Researcher: This site sets a mixed chemical problem. Aromatic rings sit beside charged side chains of both signs, and a strand offers its backbone for pairing. How should a binder divide its nonpolar, charged and hydrogen-bonding groups over such a surface? The target is a hexosyltransferase from Gigasporaceae, possibly one domain of it, and the binder is a 64-residue miniprotein.

Target sequence: MYEKVKTRECLRKLYTHNNDALARYLGVKKSPVTIRFILGLPKDVYKDKLEEESKIHGDIVILNITENMNNGKTFEYFKWFAKHREDNYLLKLDDDSFLHLIHYYRDLQDLPRKRAYYGNAIFNKGSETNTFFGGAGYTLTRDLIMDITGSDWVSSDTVGTEDWLVGNWVCHVAREMKYFVHYVGFTSWVSIRQNPIHDFDENLDLHFLSETIMIHRIKEIEKLNAIMDMYSEYEEGLPIVRVIRNSTAKGLVTKR
Starting binder: MRFFRFYLEPYLLSDEELEENLEYMEELLEEVEEEGDGEEAEDFIDFIRRHIERLKREREKRRR

Predicted complex (target, then binder):
Amino acid sequence: MYEKVKTRECLRKLYTHNNDALARYLGVKKSPVTIRFILGLPKDVYKDKLEEESKIHGDIVILNITENMNNGKTFEYFKWFAKHREDNYLLKLDDDSFLHLIHYYRDLQDLPRKRAYYGNAIFNKGSETNTFFGGAGYTLTRDLIMDITGSDWVSSDTVGTEDWLVGNWVCHVAREMKYFVHYVGFTSWVSIRQNPIHDFDENLDLHFLSETIMIHRIKEIEKLNAIMDMYSEYEEGLPIVRVIRNSTAKGLVTKR
Amino acid sequence: MRFFRFYLEPYLLSDEELEENLEYMEELLEEVEEEGDGEEAEDFIDFIRRHIERLKREREKRRR
């Protein structure tokens, strides 16, 4: 949202550091991962500040739709990607999610470049009518985005719960185009040491293991700073030493 | 194992892909039944079993 300037600033620092690390890891001058903040049209009261922020950083995209969560923004975002980007993958993240860029880039090397949908699959009984990946973060290959944005059916079905809609669009496009889609899920059903996805507030132990992909529900700036500190040591090749139950340690949050 | 892979619409698979996915899903089921823990694992096992049944039905349909 427009009023989350401080959150965006913290995320910029975090992803700048991680993108620099990814670029060095790959031996390239510039990371192949581009980060953008996707917003709808702002309220007038925020317009000038948002324009100033955008001029300074160059990482804000303003879609031609009133800012919303479930009222068409996602389809406009996909259309923007289809028209203005040439990337092989689109990754959607919530603004309270963190993605480990090196681990994620490694995963992308294992994904097909076409007809792939990647994320945290939802299997509870509420998902029996639609298979979708959780809205904290998911990835689609470019060809799926092109088929989604080109579908007359999808263009008439753009209102509703964001992640559920995307799952429905993928399924519909597969049927329309008569091709299969590689649904690729994280293995989130095993012990915490093998789980690549962590809830910051729901896990008493925040483990930064070699397999961590995503941390979500990061609701406070202090938690973003804690993540930055922890991953700085990991990005330099040092193992992250987990500190269980240290509620006062910088970079760690535990529940008591 | 970091990922699992599946395809929702068995009728869209080639004969070879159908057999490969069936073998994969049966191996995945064994792994999750042995290593899985908690309600999320139970939901995933139920999904895998249902998907295996859908794959088997499509295979039987093709054998007619």

Modeller: The structures and outcomes here are computed, not measured: each effect we discuss rests on how a structure prediction model scores the interface. Whether any of these designs binds in reality is unknown. The starting design is the first incumbent, and a variant replaces it only if it is predicted to bind better.

Researcher: Say we engineer E17A/E31Q into the binder, two swaps on helix 1. Gain, loss, or no real change in binding?

Modeller: No real change is predicted, so the incumbent stays. Binder E17 lies against target F180, and A17 gives that contact up. E31 has no steady partner, and Q31 only grazes target W189. Perhaps E17's contact is worth little, though two swaps made together could also offset each other.

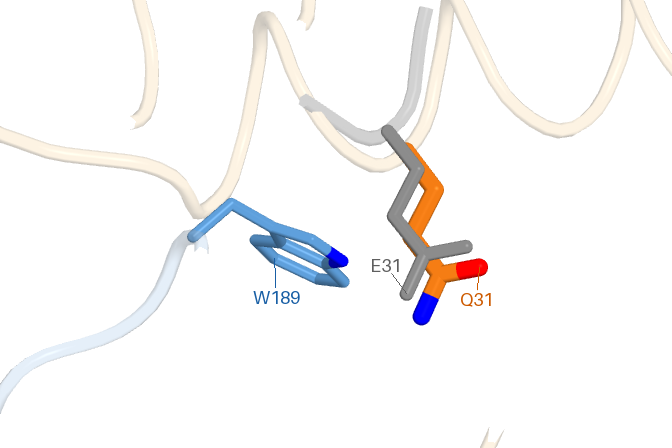
E31Q, with the old binder side chain in gray, the new one in orange and target residue W189 in blue. Each close-up shows one of several predicted models, with close polar atoms joined by dashes; some don't hold up in repeat predictions, and the text doesn't count them.

Researcher: Y7 is in the loop after strand 1. Does Y7E hurt or help the binder's binding to the target?

Modeller: It hurts, by a plain margin in the prediction, and Y7 is kept. The tyrosine covers target F180, V181 and H182. E7 still touches F180 and hydrogen-bonds to H182, but loses V181. The likely reason is that a small charged side chain replaces a broad aromatic one on a largely nonpolar patch.

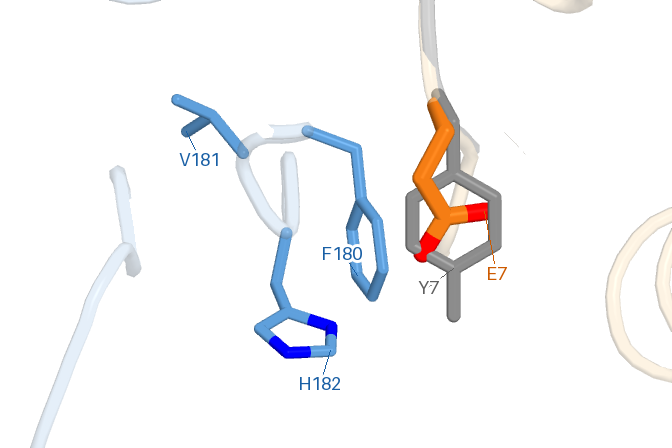
Y7E beside target residues F180, V181 and H182.

Researcher: Next, F4D on strand 1. Stronger or weaker?

Modeller: Much weaker, by prediction, so F4 remains. In the incumbent, F4 nestles among target A121, F123, G185 and F186, while its backbone hydrogen-bonds to that of G185. The variant's placement is too uncertain to read new contacts from. A negative charge probably suits this nonpolar, aromatic pocket badly.

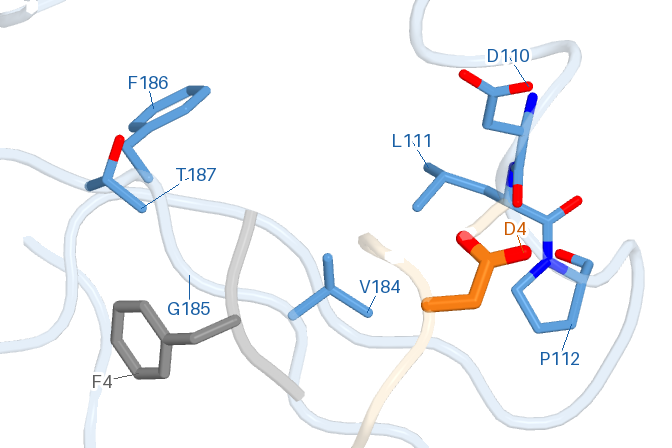
F4D laid onto the earlier design's pose, with target residues D110, L111, P112, V184, G185, F186 and T187.

Researcher: What is the expected binding outcome of D43L, on helix 2, relative to the incumbent?

Modeller: Likely improved, by a plain margin. The variant becomes the new incumbent, and L43 is carried forward. D43 touches target F123, whereas L43 rests on neighbouring K125. Elsewhere, binder F3 picks up target I213. A plausible reason is that leucine adds nonpolar surface where an aspartate had put a charge beside an aromatic ring.

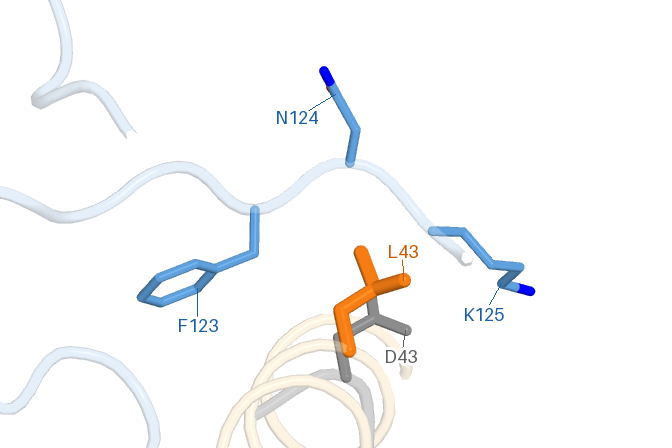
D43L beside target residues F123, N124 and K125.

Researcher: Say we engineer F47L into that design, one helical turn further along. Gain, loss, or no real change?

Modeller: A large loss is predicted, and the incumbent keeps F47. The phenylalanine lies against target F123; with leucine there, the model no longer places the binder reliably. Leucine is also nonpolar, so greasiness alone seems not to be enough. The ring's size or aromatic character probably matters.

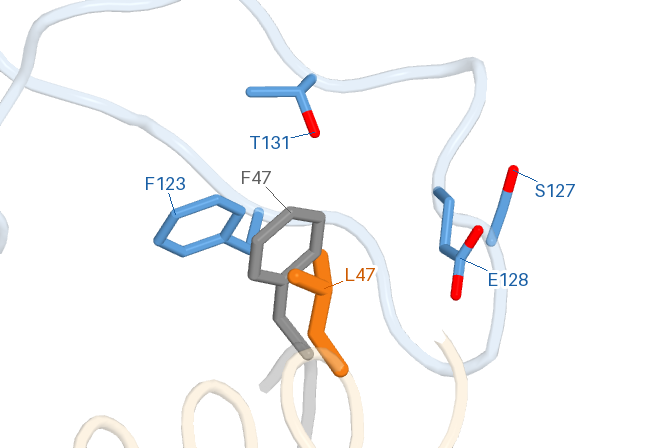
F47L, shown with target residues F123, S127, E128 and T131.

Researcher: R2 is near the binder's N-terminus. Does R2G hurt or help?

Modeller: It hurts badly, according to the prediction, so R2 stays. The arginine forms salt bridges with target D107 and E211 and also lies along E211 and I213. G2 retains only the backbone hydrogen bond to T187's backbone. Losing the positive charge between two acids is the likeliest cause. Binder Y7 also loses its contact with V181.

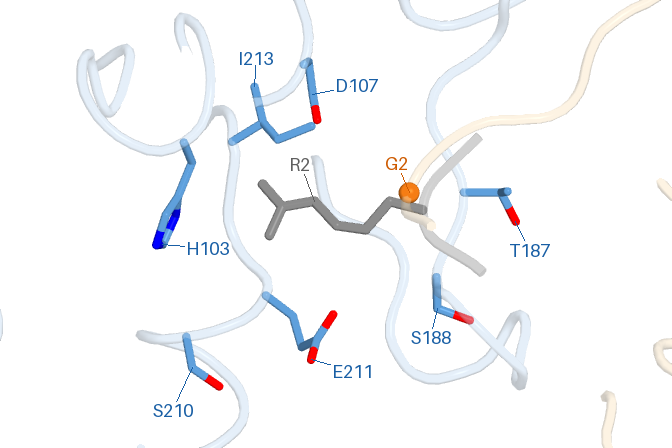
R2G, with target residues H103, D107, T187, S188, S210, E211 and I213.

Researcher: And L13K, in the loop leading to helix 1: stronger or weaker?

Modeller: Far weaker in the prediction; L13 is retained. It rests against target F180, and the lysine variant has no dependable pose to compare. Lysine's charge is probably costly to bury against that ring.

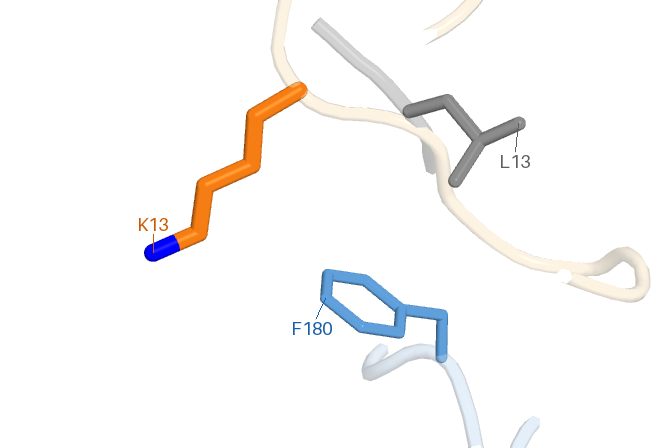
L13K laid onto the earlier design's pose, next to target residue F180.

Researcher: F6 is on strand 1, two residues beyond F4. What is the expected outcome of F6Q relative to the incumbent?

Modeller: Likely impaired, and severely, so the incumbent is unchanged. F6 covers target T131, F133 and Y183, with a backbone-to-backbone hydrogen bond to Y183. The glutamine variant's pose is unreliable, so its contacts can't be judged. A polar amide is probably a poor substitute for a ring between F133 and Y183.

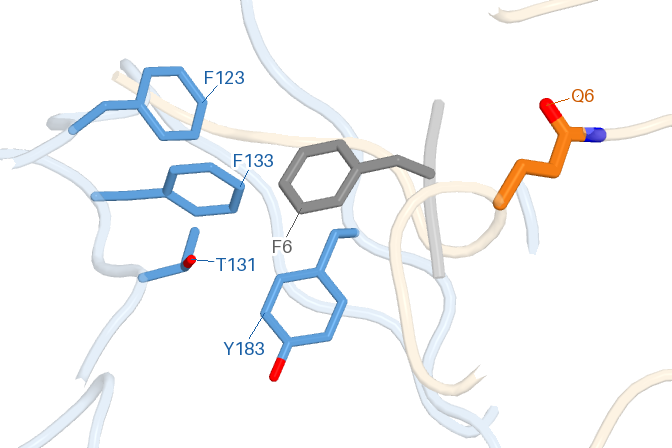
F6Q laid onto the earlier design's pose, with target residues F123, T131, F133 and Y183.

Researcher: Back to position 4, with a gentler swap. Say we engineer F4L. Gain, loss, or no real change?

Modeller: Again a large predicted loss, and F4 stays. L4 keeps target F123 and the backbone pairing with G185, but its side chain no longer reaches F186. Since leucine is nonpolar too, the shortfall probably lies in size or aromaticity rather than polarity.

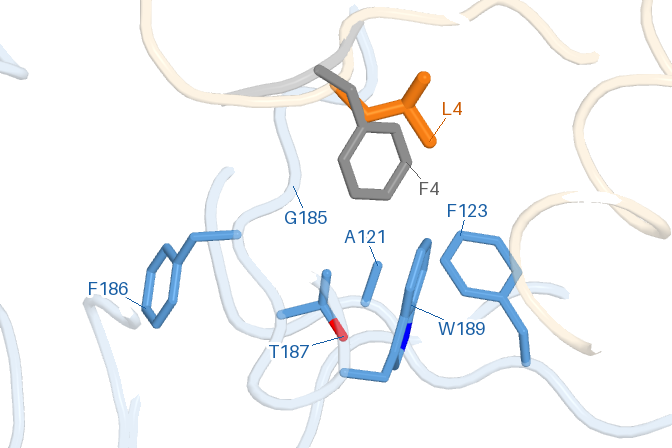
F4L among target residues A121, F123, G185, F186, T187 and W189.

Researcher: Now a pair on helix 2, F44D/R50Q. Does it hurt or help?

Modeller: It is predicted to hurt a great deal, so neither swap is kept. D44 still touches target F123 and W189, as F44 does, but an acid is probably a poor match for two aromatic rings. Q50 has only a marginal contact with target E128, where R50 lies against it, and binder E40 loses its hydrogen bond to S188. The pair can't be separated into individual costs.

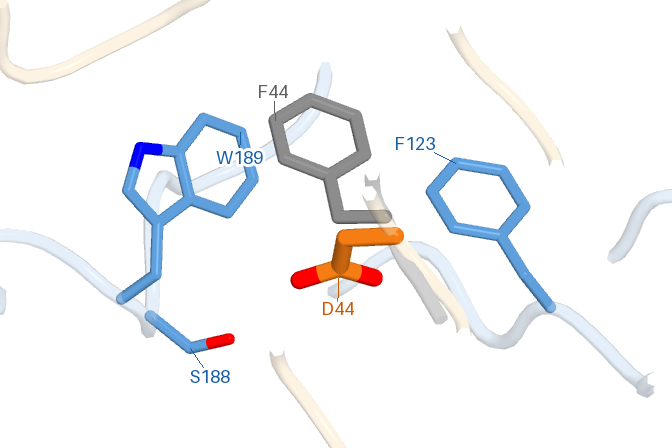
F44D beside target residues F123, S188 and W189.

Researcher: L8I/L12V is subtler, since both loop positions stay nonpolar. Stronger or weaker?

Modeller: Much weaker, the model predicts, and both leucines remain. I8 keeps target Y183 but exchanges T131 for C171. V12 touches the same K178, Y179 and F180 as L12 does. Binder F3, F6 and Y7 each lose a contact, with I213, F133 and V181 respectively, while R50 gains a hydrogen bond to the backbone of S127. Altered side-chain shape may disturb the fit, but these contacts don't fully explain so large a drop, or say which swap is responsible.

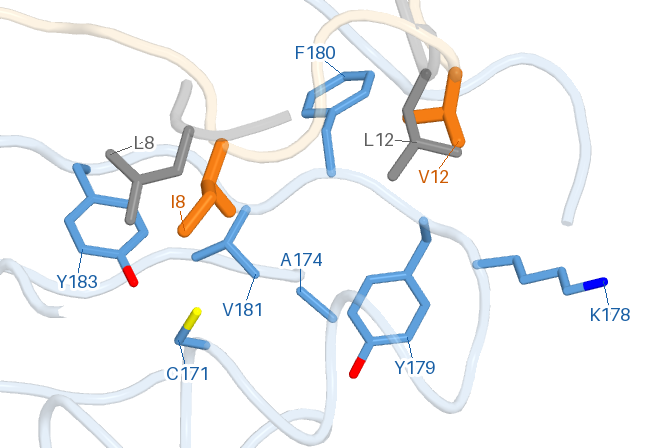
L8I and L12V, with target residues C171, A174, K178, Y179, F180, V181 and Y183.

Researcher: Histidine is aromatic as well as polar. What outcome is expected for F6H relative to the incumbent?

Modeller: Likely impaired, again by a large margin; F6 is kept. The contacts at stake are the same T131, F133 and Y183, and this variant has no trustworthy pose either. Having a ring is apparently not sufficient here. Histidine's polarity is the probable problem, as with glutamine.

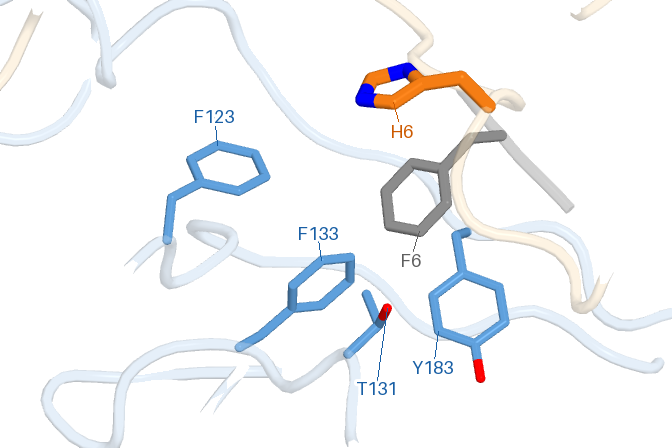
F6H laid onto the earlier design's pose, with target residues F123, T131, F133 and Y183.

Researcher: Say we engineer F3Y/F6V. Gain, loss, or no real change?

Modeller: A large loss is predicted, and the incumbent stands. Y3 keeps target V184 and F186 but drops D107, L111 and I213. V6 keeps its backbone bond to Y183, yet its side chain loses T131, F133 and Y183, probably because valine is too small. Binder Y7 also loses V181 and its hydrogen bond to H182, though F4 gains A121. The share due to each swap is unknown.

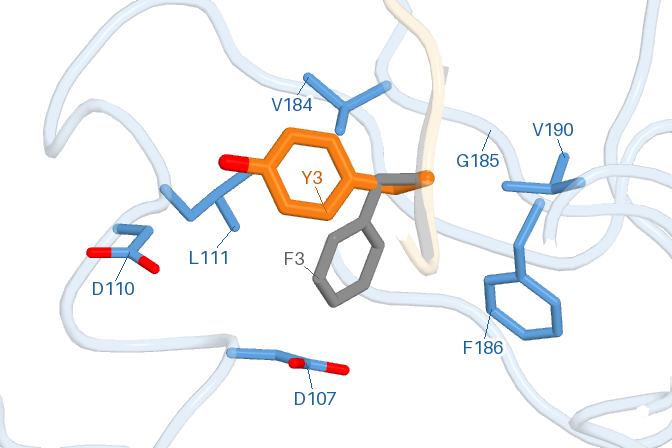
F3Y beside target residues D107, D110, L111, V184, G185, F186 and V190.

Researcher: What about F4L/V32F, which adds a larger side chain on helix 1? Does it hurt or help?

Modeller: It hurts, with another large predicted drop, so F4 and V32 both stay. L4 reaches target F123 and G185 but not F186. F32 touches W189 and adds V190, while binder F3 loses I213 and E40 loses S188. F4L alone also fares far worse, so the added ring evidently doesn't rescue it. What V32F would do by itself remains open.

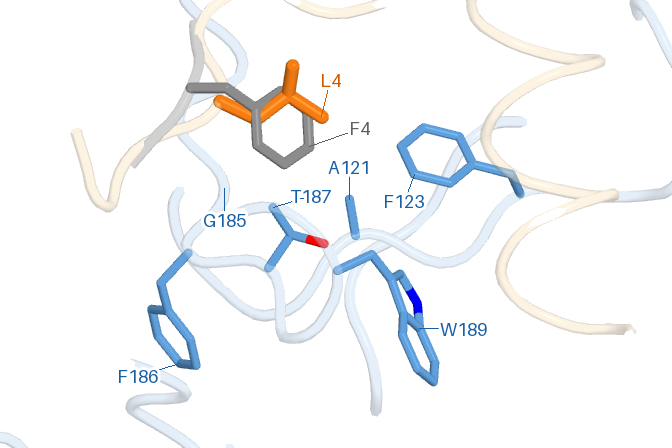
F4L in the variant that also carries V32F, with target residues A121, F123, G185, F186, T187 and W189.

Researcher: F3R/E40A puts a charge near the N-terminus and removes one from helix 2. Stronger or weaker?

Modeller: Stronger, by a plain predicted margin. This is the new incumbent, carrying R3 and A40 alongside L43. R3 gives up target L111, V184 and F186, but keeps D107 and I213 and forms a salt bridge with D107. That opposite-charge pairing may explain the gain. A40 loses the hydrogen bond to S188, which seems dispensable in this combination, and binder F4 gains A121. The two swaps aren't tested apart.

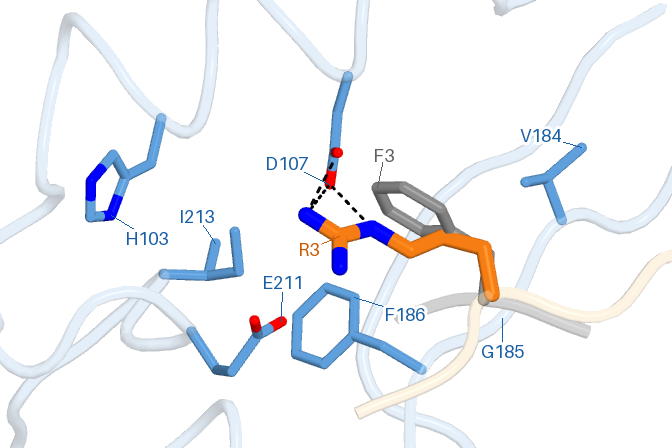
F3R, with target residues H103, D107, V184, G185, F186, E211 and I213.

Researcher: With that incumbent, what is the expected outcome of V32G?

Modeller: Likely impaired, by a large margin, so V32 remains. Valine lies against target W189, and glycine has almost nothing to offer it. Binder R3 trades I213 for F186, and F6 loses F133. The missing nonpolar side chain is a likely cause, though glycine's flexibility within a helix could contribute.

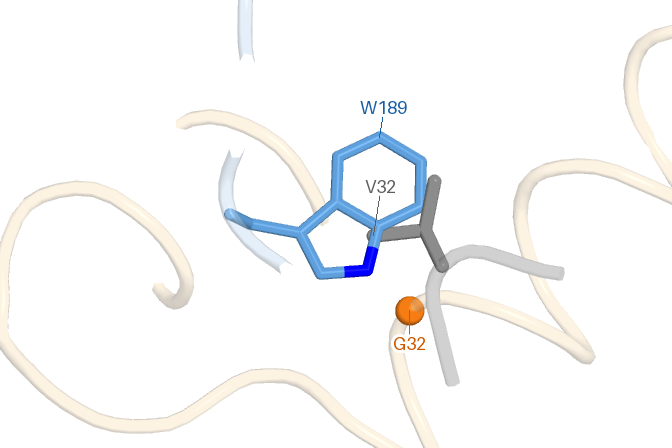
V32G beside target residue W189.

Researcher: Say we engineer E9R/A41Q. Gain, loss, or no real change?

Modeller: A plain loss is predicted, and neither swap is kept. E9 forms a salt bridge with target R175. R9 instead brings like charge close to it, a probable penalty despite a new hydrogen bond to the backbone of C171. Q41 makes only the same slight contact with W189 as A41. Binder R5 gains a hydrogen bond to D110's backbone, while E31 loses W189. The charge reversal is the plainer suspect, but the swaps came together.

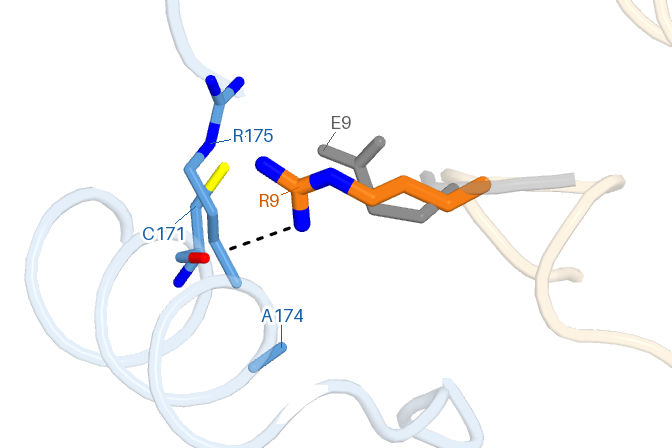
E9R beside target residues C171, A174 and R175.

Researcher: Which design is the overall best, then?

Modeller: The one carrying F3R/E40A/D43L, predicted to bind far better than the starting design.

Final binder: MRRFRFYLEPYLLSDEELEENLEYMEELLEEVEEEGDGEAAELFIDFIRRHIERLKREREKRRR

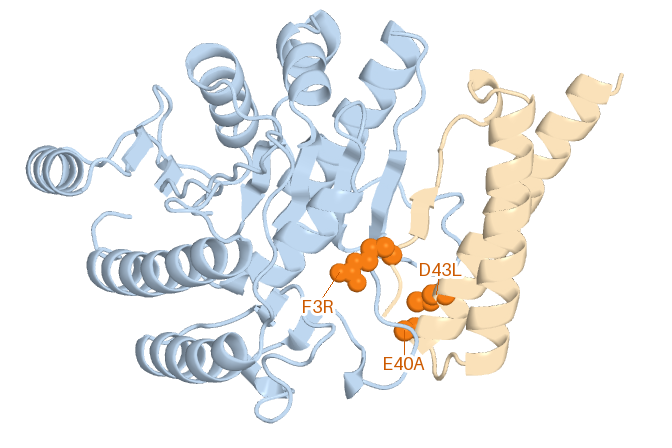
The whole final complex, with the target in pale blue, the binder in pale orange and the side chains that differ from the start as orange spheres.

Researcher: What does this target want from a binder?

Modeller: The predictions favor an aromatic, nonpolar core. Keep phenylalanine at binder positions 4 and 47, where even leucine falls far short, and at 6, where glutamine and histidine fail and valine fares badly in a pair. F44 probably belongs with them, facing F123 and W189, though its acidic swap was tested only alongside R50Q. Tyrosine suits position 7 better than glutamate.

Around that core, favor leucine at 13 and 43 and valine rather than glycine at 32. Keep L8 and L12 together, since changing both is costly even without adding polarity.

Place charge where it has an opposite partner. Arginine at 2 is strongly favored over glycine, although that test predates R3 and the final model shows no clear R2 contact. R3 pairs with D107, but its benefit can't be separated from E40A. Glutamate at 9 suits R175, with similar doubt because of A41Q. Avoid placing charges against the aromatic patches, trimming the key rings, or setting like charge beside R175. Positions 17 and 31 look more forgiving, at least when changed together.